Mutating an antibody Fv against the toxin RelG

RelG is a bacterial toxin, and the sequence used here may represent only one domain of it. Its binding site combined helical faces with an adjoining stretch of strands. Every structure and outcome described here was computed, and none was measured.

Target sequence: MPPAYRVVSTSHFARDYRTLIKRNPQVIPLIEAMIEALRQDPYNRTKQHRIKKLKGLKVGEGQWRIALGDYRIRYDIVGREVVLYTCKLRREAYRR

Starting Fv: VH: EVQLVESGGGLVQPGGSLRLSCAASGFTFSSYPMSWVRQAPGKGLEWVATITNNGGSTYYLDSVKGRFTISRDSSKNTLYLQMNSLRAEDTAVYYCAPETSSGFLYWGQGTLVTVSS VL: DIQMTQSPSSLSASVGDRVTITCKASQNIYFNLAWYQQKPGKAPKTLIYLADILFTGVPSRFSGSGSGTDFTLTISSLQPEDFATYFCLQASSYPLTFGQGTKVEIK

Modelled complex:
Amino acid sequence: MPPAYRVVSTSHFARDYRTLIKRNPQVIPLIEAMIEALRQDPYNRTKQHRIKKLKGLKVGEGQWRIALGDYRIRYDIVGREVVLYTCKLRREAYRR
Amino acid sequence: EVQLVESGGGLVQPGGSLRLSCAASGFTFSSYPMSWVRQAPGKGLEWVATITNNGGSTYYLDSVKGRFTISRDSSKNTLYLQMNSLRAEDTAVYYCAPETSSGFLYWGQGTLVTVSS
Amino acid sequence: DIQMTQSPSSLSASVGDRVTITCKASQNIYFNLAWYQQKPGKAPKTLIYLADILFTGVPSRFSGSGSGTDFTLTISSLQPEDFATYFCLQASSYPLTFGQGTKVEIK
Repeated sequence: MPPAYRVVSTSHFARDYRTLIKRNPQVIPLIEAMIEALRQDPYNRTKQHRIKKLKGLKVGEGQWRIALGDYRIRYDIVGREVVLYTCKLRREAYRR
Repeated sequence: EVQLVESGGGLVQPGGSLRLSCAASGFTFSSYPMSWVRQAPGKGLEWVATITNNGGSTYYLDSVKGRFTISRDSSKNTLYLQMNSLRAEDTAVYYCAPETSSGFLYWGQGTLVTVSS
Repeated sequence: DIQMTQSPSSLSASVGDRVTITCKASQNIYFNLAWYQQKPGKAPKTLIYLADILFTGVPSRFSGSGSGTDFTLTISSLQPEDFATYFCLQASSYPLTFGQGTKVEIK
């Protein structure tokens, strides 16, 4: 059994998550479901997740995106770590 | 309202077995990894095991690997812990809790397991 | 494994005091830390999530801060119901590990 990835949160992700929780605490299960998917399969090798690698970005900028419902998480994969950068509603993701 | 109700604790001799259950309600059970956390009398908290939200992976404290088996049944919103080859040091209150990336959201009231001759 | 060291192991304080409890991780755990309160004979209750997010229903006198390896739980004005044992937990990697606890007692 390969070990799960270590999923860690940047300060930007933590602020985004706090903002979403204050608006709607029911967001917690949706966000945590995406995080668990990243713990298991951040490259989407099973092809069971709404994950894309975004073009034109470097490590440190959130090269990857996972989606569930209206929510999006941007992240990078560095070795066996998944680093979470942002957590936003779909329409707010275009506002940065 | 979130409820987590553990059951199946009791007195058992060393080498014996018990199966703990945790009935969950008031939240989306299938969205969270589920964990067992124990506390020996007068002692601190100790994580025991976690099963992922889809049941695909399990993780164990080293001292219980090979003796304990965590499982879940999402159709019944129930978490299980099969404990075999029990030892005196397994004596504790066992709590179940949904796990998040930064900790446990809610805790059950616990079920006591006593391993004694 | 990641070790969590709480300081102090116990403290005595009066109602109204500002109380600070610290937790130090042996490795960088970013923001992946929680704080719990436990009274004798009771299950733990969640206070703080993701290092500084106050859980639903927790009084605003509680706050969490820190990141990386050094974390702090603060009670701005201690109330009679706050006399309890407090635990931190790192949740960034398995095995999940708790601090040894800090008992807050009435002076």

The site included strand residues Arg6 to Ser9 and helical residues Ala14, Tyr17, Arg18, Glu32 and Glu36. Antibody residues are marked HC (heavy chain) or LC (light chain), and unmarked residues belong to the target. Numbering is sequential along each chain. Each mutant was made from, and compared with, the best design so far, called the incumbent.

1. HC p.Leu105Tyr + LC p.Tyr30Leu made binding far less likely, by the model. HC Leu105 in CDR-H3 had only grazed Ile28, while LC Tyr30 in CDR-L1 had packed against Val8 and Ser9. The mutant gave no reliable pose, so neither mutation could be singled out, and the starting design remained the incumbent.

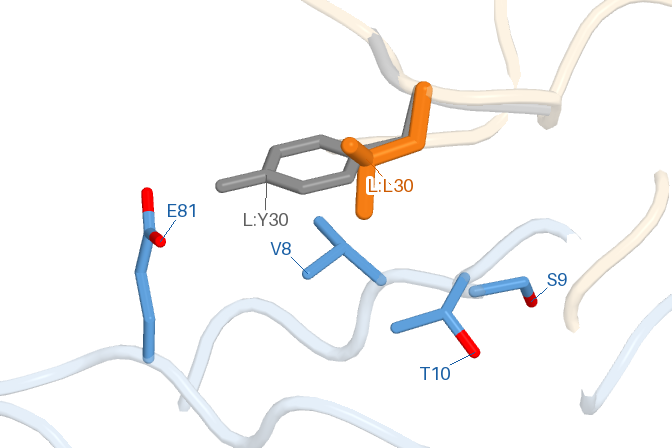
LC p.Tyr30Leu, laid onto the earlier pose beside Val8, Ser9, Thr10 and Glu81, with the old side chain gray, the new one orange and target residues blue. These views use one predicted model apiece and draw its polar contacts as dashes; a bond that most other predictions lack is treated as absent in the text.

2. LC p.Leu50Pro was predicted to impair binding. The CDR-L2 leucine had rested on Ala14 and Tyr17, but proline reached only Ala14. Contacts shifted elsewhere too: LC Phe31 gained a backbone hydrogen bond with Ser9, while HC Pro33 and HC Tyr59 lost their packing. The compact proline ring probably covered this helix less well, and leucine was retained.

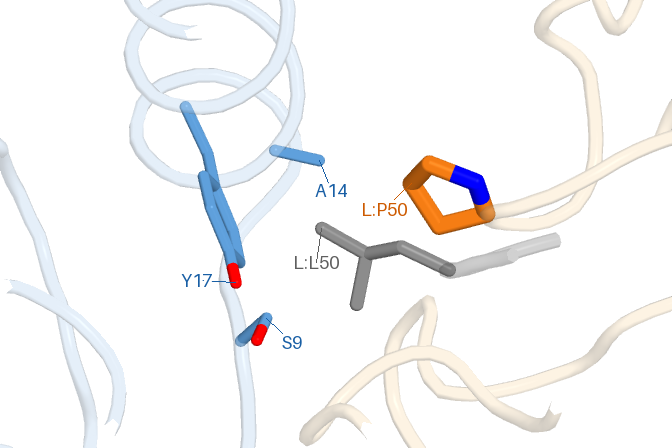
LC p.Leu50Pro with Ser9, Ala14 and Tyr17.

3. HC p.Ser57Phe left predicted affinity about the same. The serine in CDR-H2 had scarcely met Met1, whereas phenylalanine packed against Gln40. Extra contact at this polar edge apparently added little, and the incumbent stood.

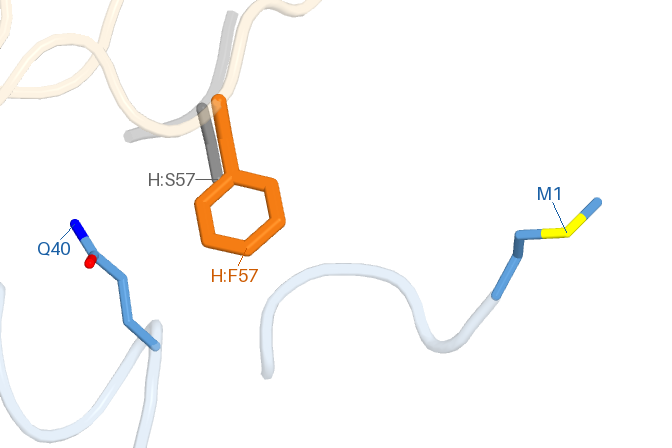
HC p.Ser57Phe with Met1 and Gln40.

4. With HC p.Tyr59Arg + LC p.Ser92Gly, the modelled interaction became weaker. HC Tyr59 in CDR-H2 had packed on Ala4, but arginine merely brushed Ala4, Glu36, Arg39 and Gln40. In CDR-L3, glycine lacked the hydroxyl of LC Ser92 and lost the hydrogen bond to Arg6. Either loss could have mattered, and neither mutation was kept.

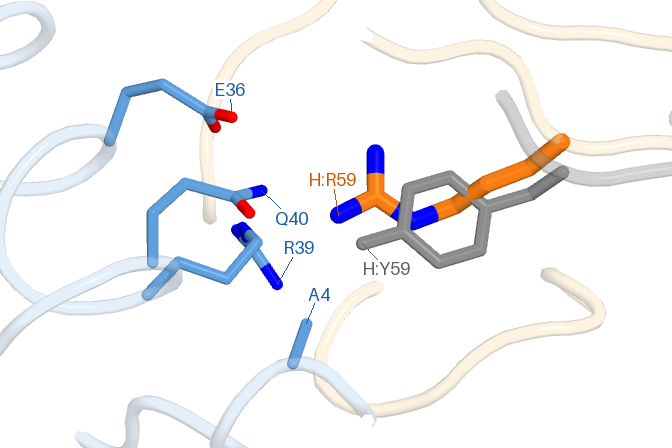
HC p.Tyr59Arg with Ala4, Glu36, Arg39 and Gln40.

5. For HC p.Tyr59Val + LC p.Tyr30Arg, predicted affinity was much lower. The aromatic rings that had covered Ala4 and the Val8–Ser9 strand were both gone, and the complex could not be modelled with confidence. This echoed the earlier replacement of LC Tyr30, although each came with a second mutation. Both tyrosines stayed.

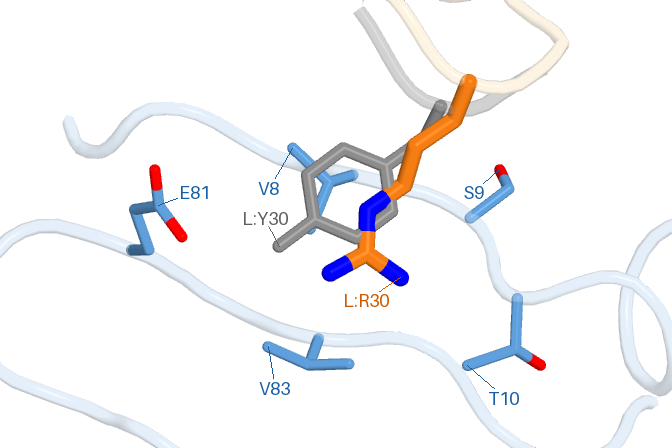
LC p.Tyr30Arg with Val8, Ser9, Thr10, Glu81 and Val83.

6. HC p.Thr52Lys + LC p.Asn32Gln had a negative predicted effect. HC Thr52 had packed on Gln40; lysine formed a salt bridge with Glu36 but also approached the like charge of Arg39. LC Asn32 had hydrogen-bonded to the backbone of Val7 and Ser9, and the longer glutamine held only Val7. Packing on Glu36, Ala4 and Arg6 by other residues also disappeared. These costs may have outweighed the salt bridge, and the pair was discarded.

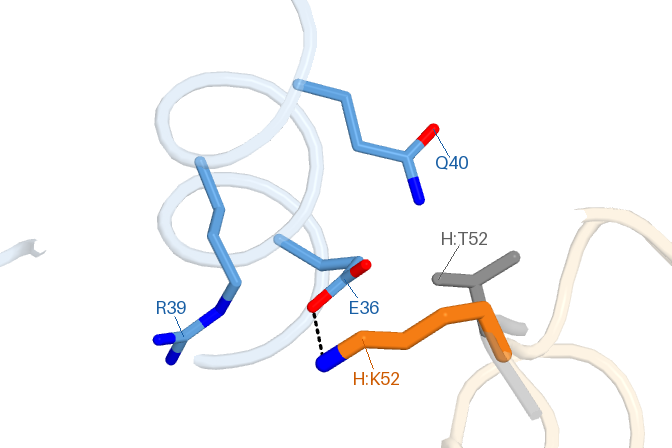
HC p.Thr52Lys with Glu36, Arg39 and Gln40.

7. LC p.Phe31His was predicted to improve binding. Histidine preserved the packing of this CDR-L1 position on Ser9, Thr10, Ser11 and Ala14, and added a hydrogen bond to Ser11 and a backbone-to-backbone bond with Ser9. Neighbouring LC Asn32 gained packing on Val8. A polar ring plausibly suited this hydroxyl-rich patch better than a purely hydrophobic one. The mutant became the incumbent.

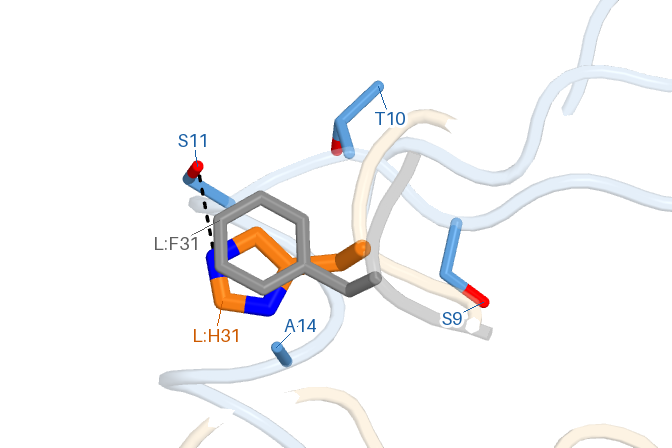
LC p.Phe31His with Ser9, Thr10, Ser11 and Ala14.

8. LC p.His31Ile + LC p.Asp52Ser weakened the modelled interaction greatly. Isoleucine packed only on Ser9 and Thr10, without the hydrogen bonds of histidine, and LC Asn32 lost its bond to the Val7 backbone. In CDR-L2, serine gave up the aspartate's salt bridge with Arg18 and found no stable partner. A nonpolar side chain that branches near the backbone may have fitted poorly beside the strand, but this mutant could not separate the two mutations. It was set aside.

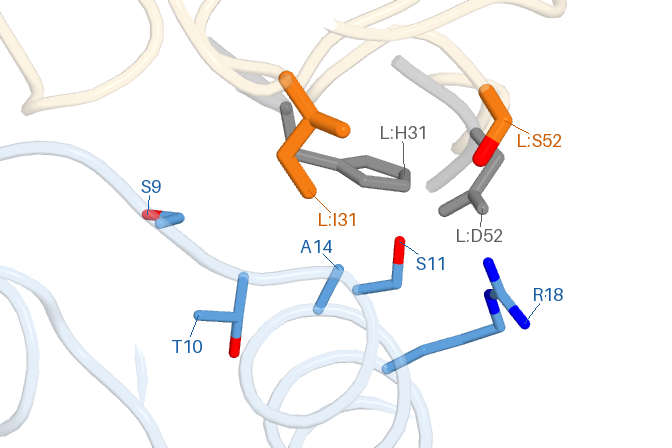
LC p.His31Ile + LC p.Asp52Ser with Ser9, Thr10, Ser11, Ala14 and Arg18.

9. After HC p.Thr100Asn, the Fv was less likely to bind, by the model. Both residues packed on Glu32 from CDR-H3, so the local contacts did not explain the decline. Across the interface, LC Asn32 lost its hydrogen bond to the Val7 backbone. Threonine was retained.

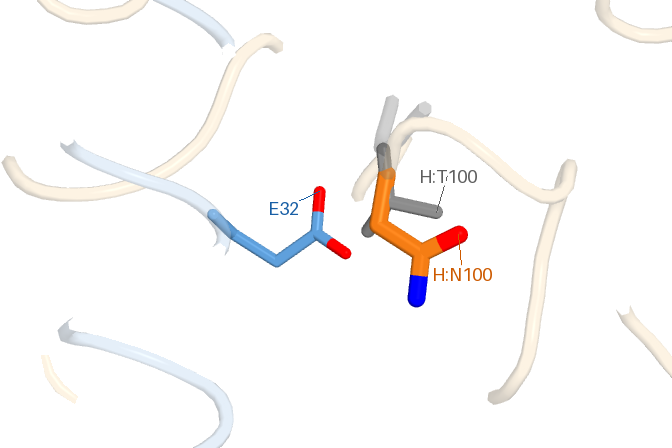
HC p.Thr100Asn with Glu32.

10. HC p.Asn53Ser + LC p.Leu50Gly lowered predicted affinity. In CDR-H2, a hydrogen bond to Gln40 was exchanged for hydrogen bonding to Glu36. LC Gly50, having no side chain, barely reached Ala14 and left Tyr17 uncovered. This agreed with the proline result in suggesting a need for hydrophobic bulk there, though the HC mutation may have contributed. The incumbent was unchanged.

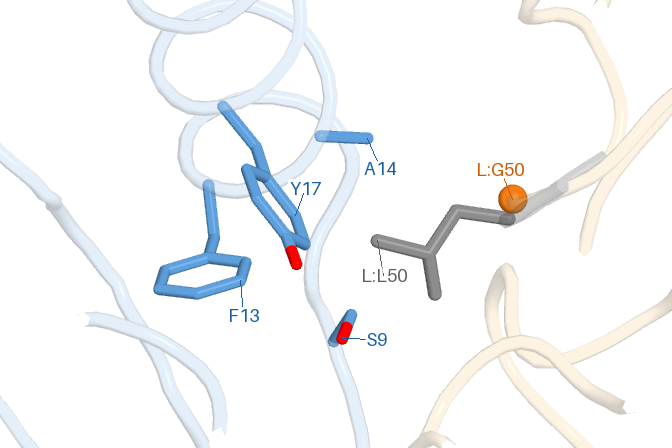
LC p.Leu50Gly with Ser9, Phe13, Ala14 and Tyr17.

11. The predicted effect of LC p.Ser92Gly alone was negative. The hydrogen bond to Arg6 gave way to glancing contact with Arg6 and Val7, and HC Pro33 no longer packed on Glu36. Isolating this mutation suggested that the serine hydroxyl helped anchor CDR-L3, and serine stayed.

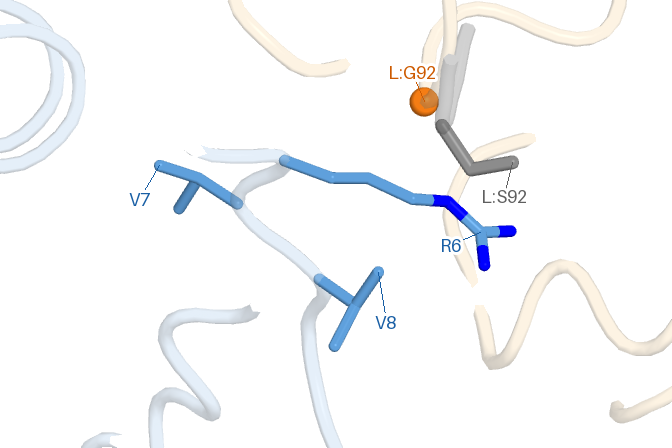
LC p.Ser92Gly with Arg6, Val7 and Val8.

12. HC p.Tyr32His + LC p.Asp52Asn made no appreciable difference to predicted binding. HC Tyr32 in CDR-H1 had by now only skimmed Pro29 and Glu32, and histidine made no lasting contact. Neutral LC Asn52 hardly touched Arg18, which suggested that the salt bridge was dispensable. The pair was not adopted.

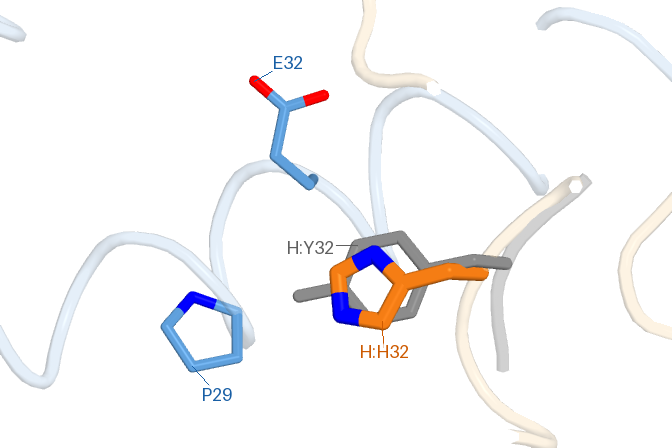
HC p.Tyr32His with Pro29 and Glu32.

13. LC p.Ser92Asn was predicted to impair binding severely. Serine had hydrogen-bonded to Arg6, but with asparagine no trustworthy pose emerged. Since glycine had also fared poorly, the position seemed to need a side chain that was both small and able to hydrogen-bond. Serine was again retained.

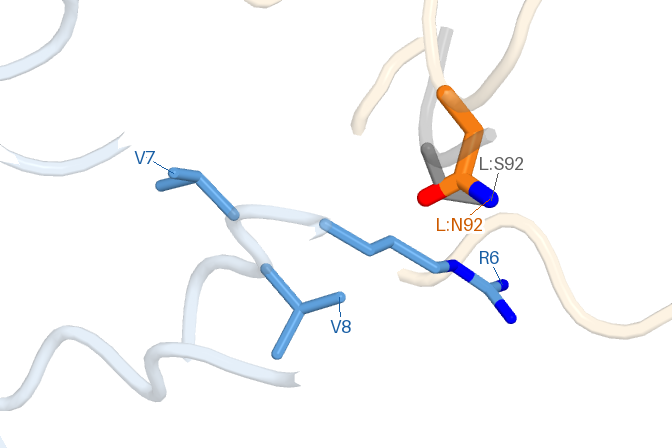
LC p.Ser92Asn with Arg6, Val7 and Val8.

14. With LC p.His31Glu + LC p.Asp52Gly, the modelled interaction was essentially unchanged. Glutamate kept the backbone bond with Ser9, the hydrogen bond to Ser11 and most of the packing, losing that on Thr10. Glycine removed the Arg18 salt bridge, while LC Tyr30 gained packing on Ser9. LC position 31 evidently did not require a ring, but the incumbent held its place.

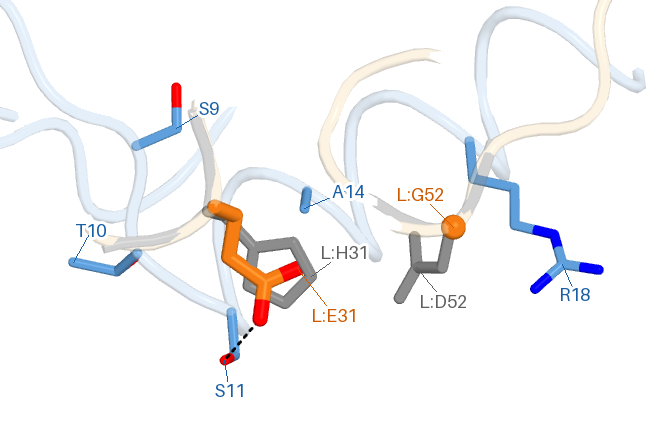
LC p.His31Glu + LC p.Asp52Gly with Ser9, Thr10, Ser11, Ala14 and Arg18.

15. HC p.Tyr59Phe + HC p.Ser101Tyr made binding less likely, by the model. HC Phe59 left Ala4 and barely met Gln40. In CDR-H3, tyrosine kept the serine's backbone bond to Glu32 and packing on Ile35, reached Val7, Ser9, Phe13 and Leu84, and hydrogen-bonded to the Ser9 backbone. However, the side-chain bond to Glu32 vanished, LC His31 lost packing on Ser9 and Ala14, and HC Pro33 left Glu36. The large ring may have displaced useful contacts, although its effect was not isolated. Neither mutation was kept.

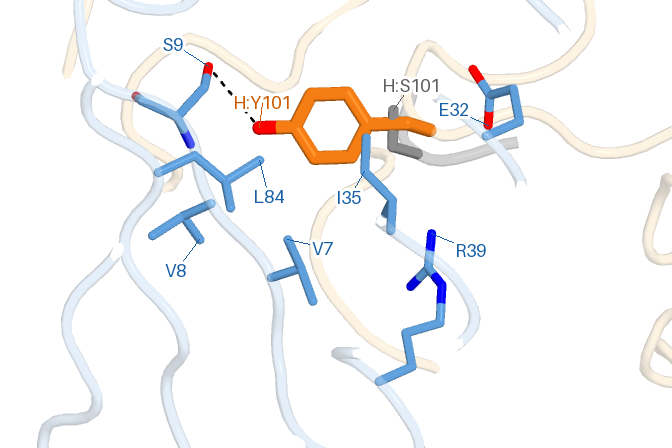
HC p.Ser101Tyr with Val7, Val8, Ser9, Glu32, Ile35, Arg39 and Leu84.

16. For HC p.Tyr32Arg + HC p.Thr100Ile, predicted affinity was higher. Arginine only grazed Glu32, much as tyrosine had, and isoleucine packed on Glu32 like threonine, so the contacts offered little explanation. A positive charge near the glutamate may have helped, as may a more hydrophobic surface against its methylene groups, which would fit the decline with HC Asn100. The pair was carried forward together in the new incumbent.

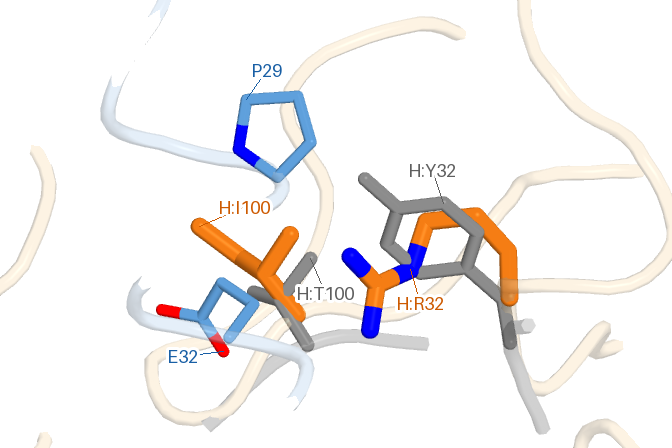
HC p.Tyr32Arg + HC p.Thr100Ile with Pro29 and Glu32.

17. LC p.His31Lys + LC p.Asp52Ser strengthened the modelled interaction. Lysine lost the hydrogen bond to Ser11 but kept the backbone bond with Ser9 and packed along Ser9, Thr10, Ser11 and Ala14. Serine replaced the Arg18 salt bridge with backbone and side-chain hydrogen bonds. LC Ile53 gained Tyr17, while LC Tyr49 lost Ile21 and LC Leu50 lost a contact with Phe13. The same serine had accompanied LC Ile31 in mutant 8, which pointed to isoleucine as the likelier cause of that decline, although the HC had since changed. This mutant became the incumbent.

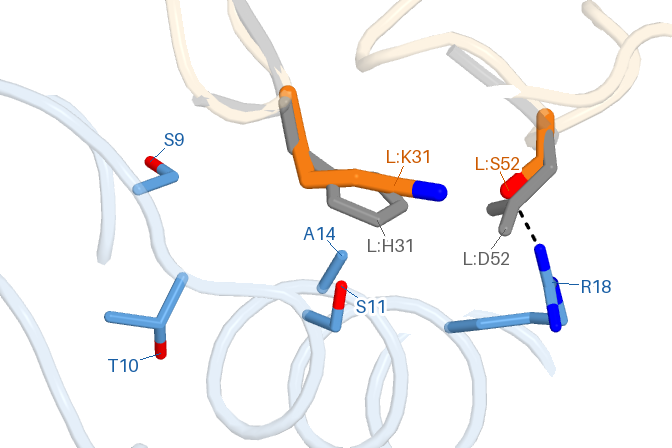
LC p.His31Lys + LC p.Asp52Ser with Ser9, Thr10, Ser11, Ala14 and Arg18.

The best design overall carried HC p.Tyr32Arg + HC p.Thr100Ile + LC p.Phe31Lys + LC p.Asp52Ser. Its interface was modelled confidently, and it was predicted to be far more likely to bind than the starting Fv.

Final Fv: VH: EVQLVESGGGLVQPGGSLRLSCAASGFTFSSRPMSWVRQAPGKGLEWVATITNNGGSTYYLDSVKGRFTISRDSSKNTLYLQMNSLRAEDTAVYYCAPEISSGFLYWGQGTLVTVSS VL: DIQMTQSPSSLSASVGDRVTITCKASQNIYKNLAWYQQKPGKAPKTLIYLASILFTGVPSRFSGSGSGTDFTLTISSLQPEDFATYFCLQASSYPLTFGQGTKVEIK

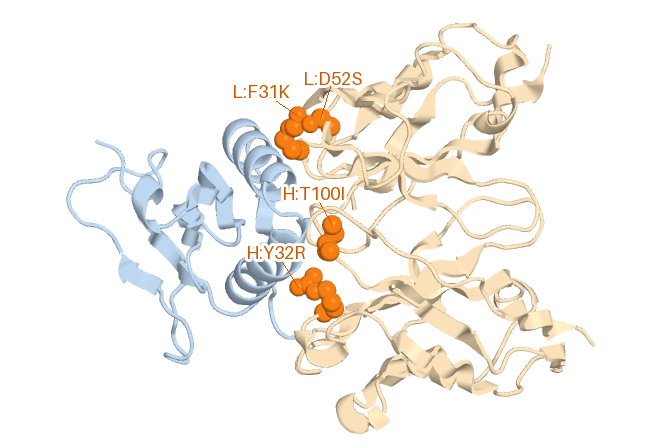
The final complex, with RelG pale blue, the Fv pale orange and side chains that differ from the start as orange spheres.

Against RelG, the predictions favored a close, largely polar fit along Arg6 to Ser11. That meant serine at LC 92 for Arg6, asparagine at LC 32 for the strand backbone, and a polar or charged residue at LC 31 that preserved backbone bonding with Ser9. Tyrosine was favored at LC 30, where it finally packed on Val8, Ser9 and Val83 and hydrogen-bonded to Glu81, and at HC 59 over Ala4, though both were tested only in paired mutations. On the helices, the predictions favored leucine at LC 50 against Ala14 and Tyr17, and serine at HC 101 with the HC Arg32 and HC Ile100 pair around Glu32. Arg18 did not appear to need an acidic partner at LC 52. The changes to avoid were shrinking LC 50, replacing LC Ser92 with glycine or asparagine, placing asparagine at HC 100 and, probably, placing isoleucine at LC 31 or adding bulk or charge at the expense of established hydrogen bonds.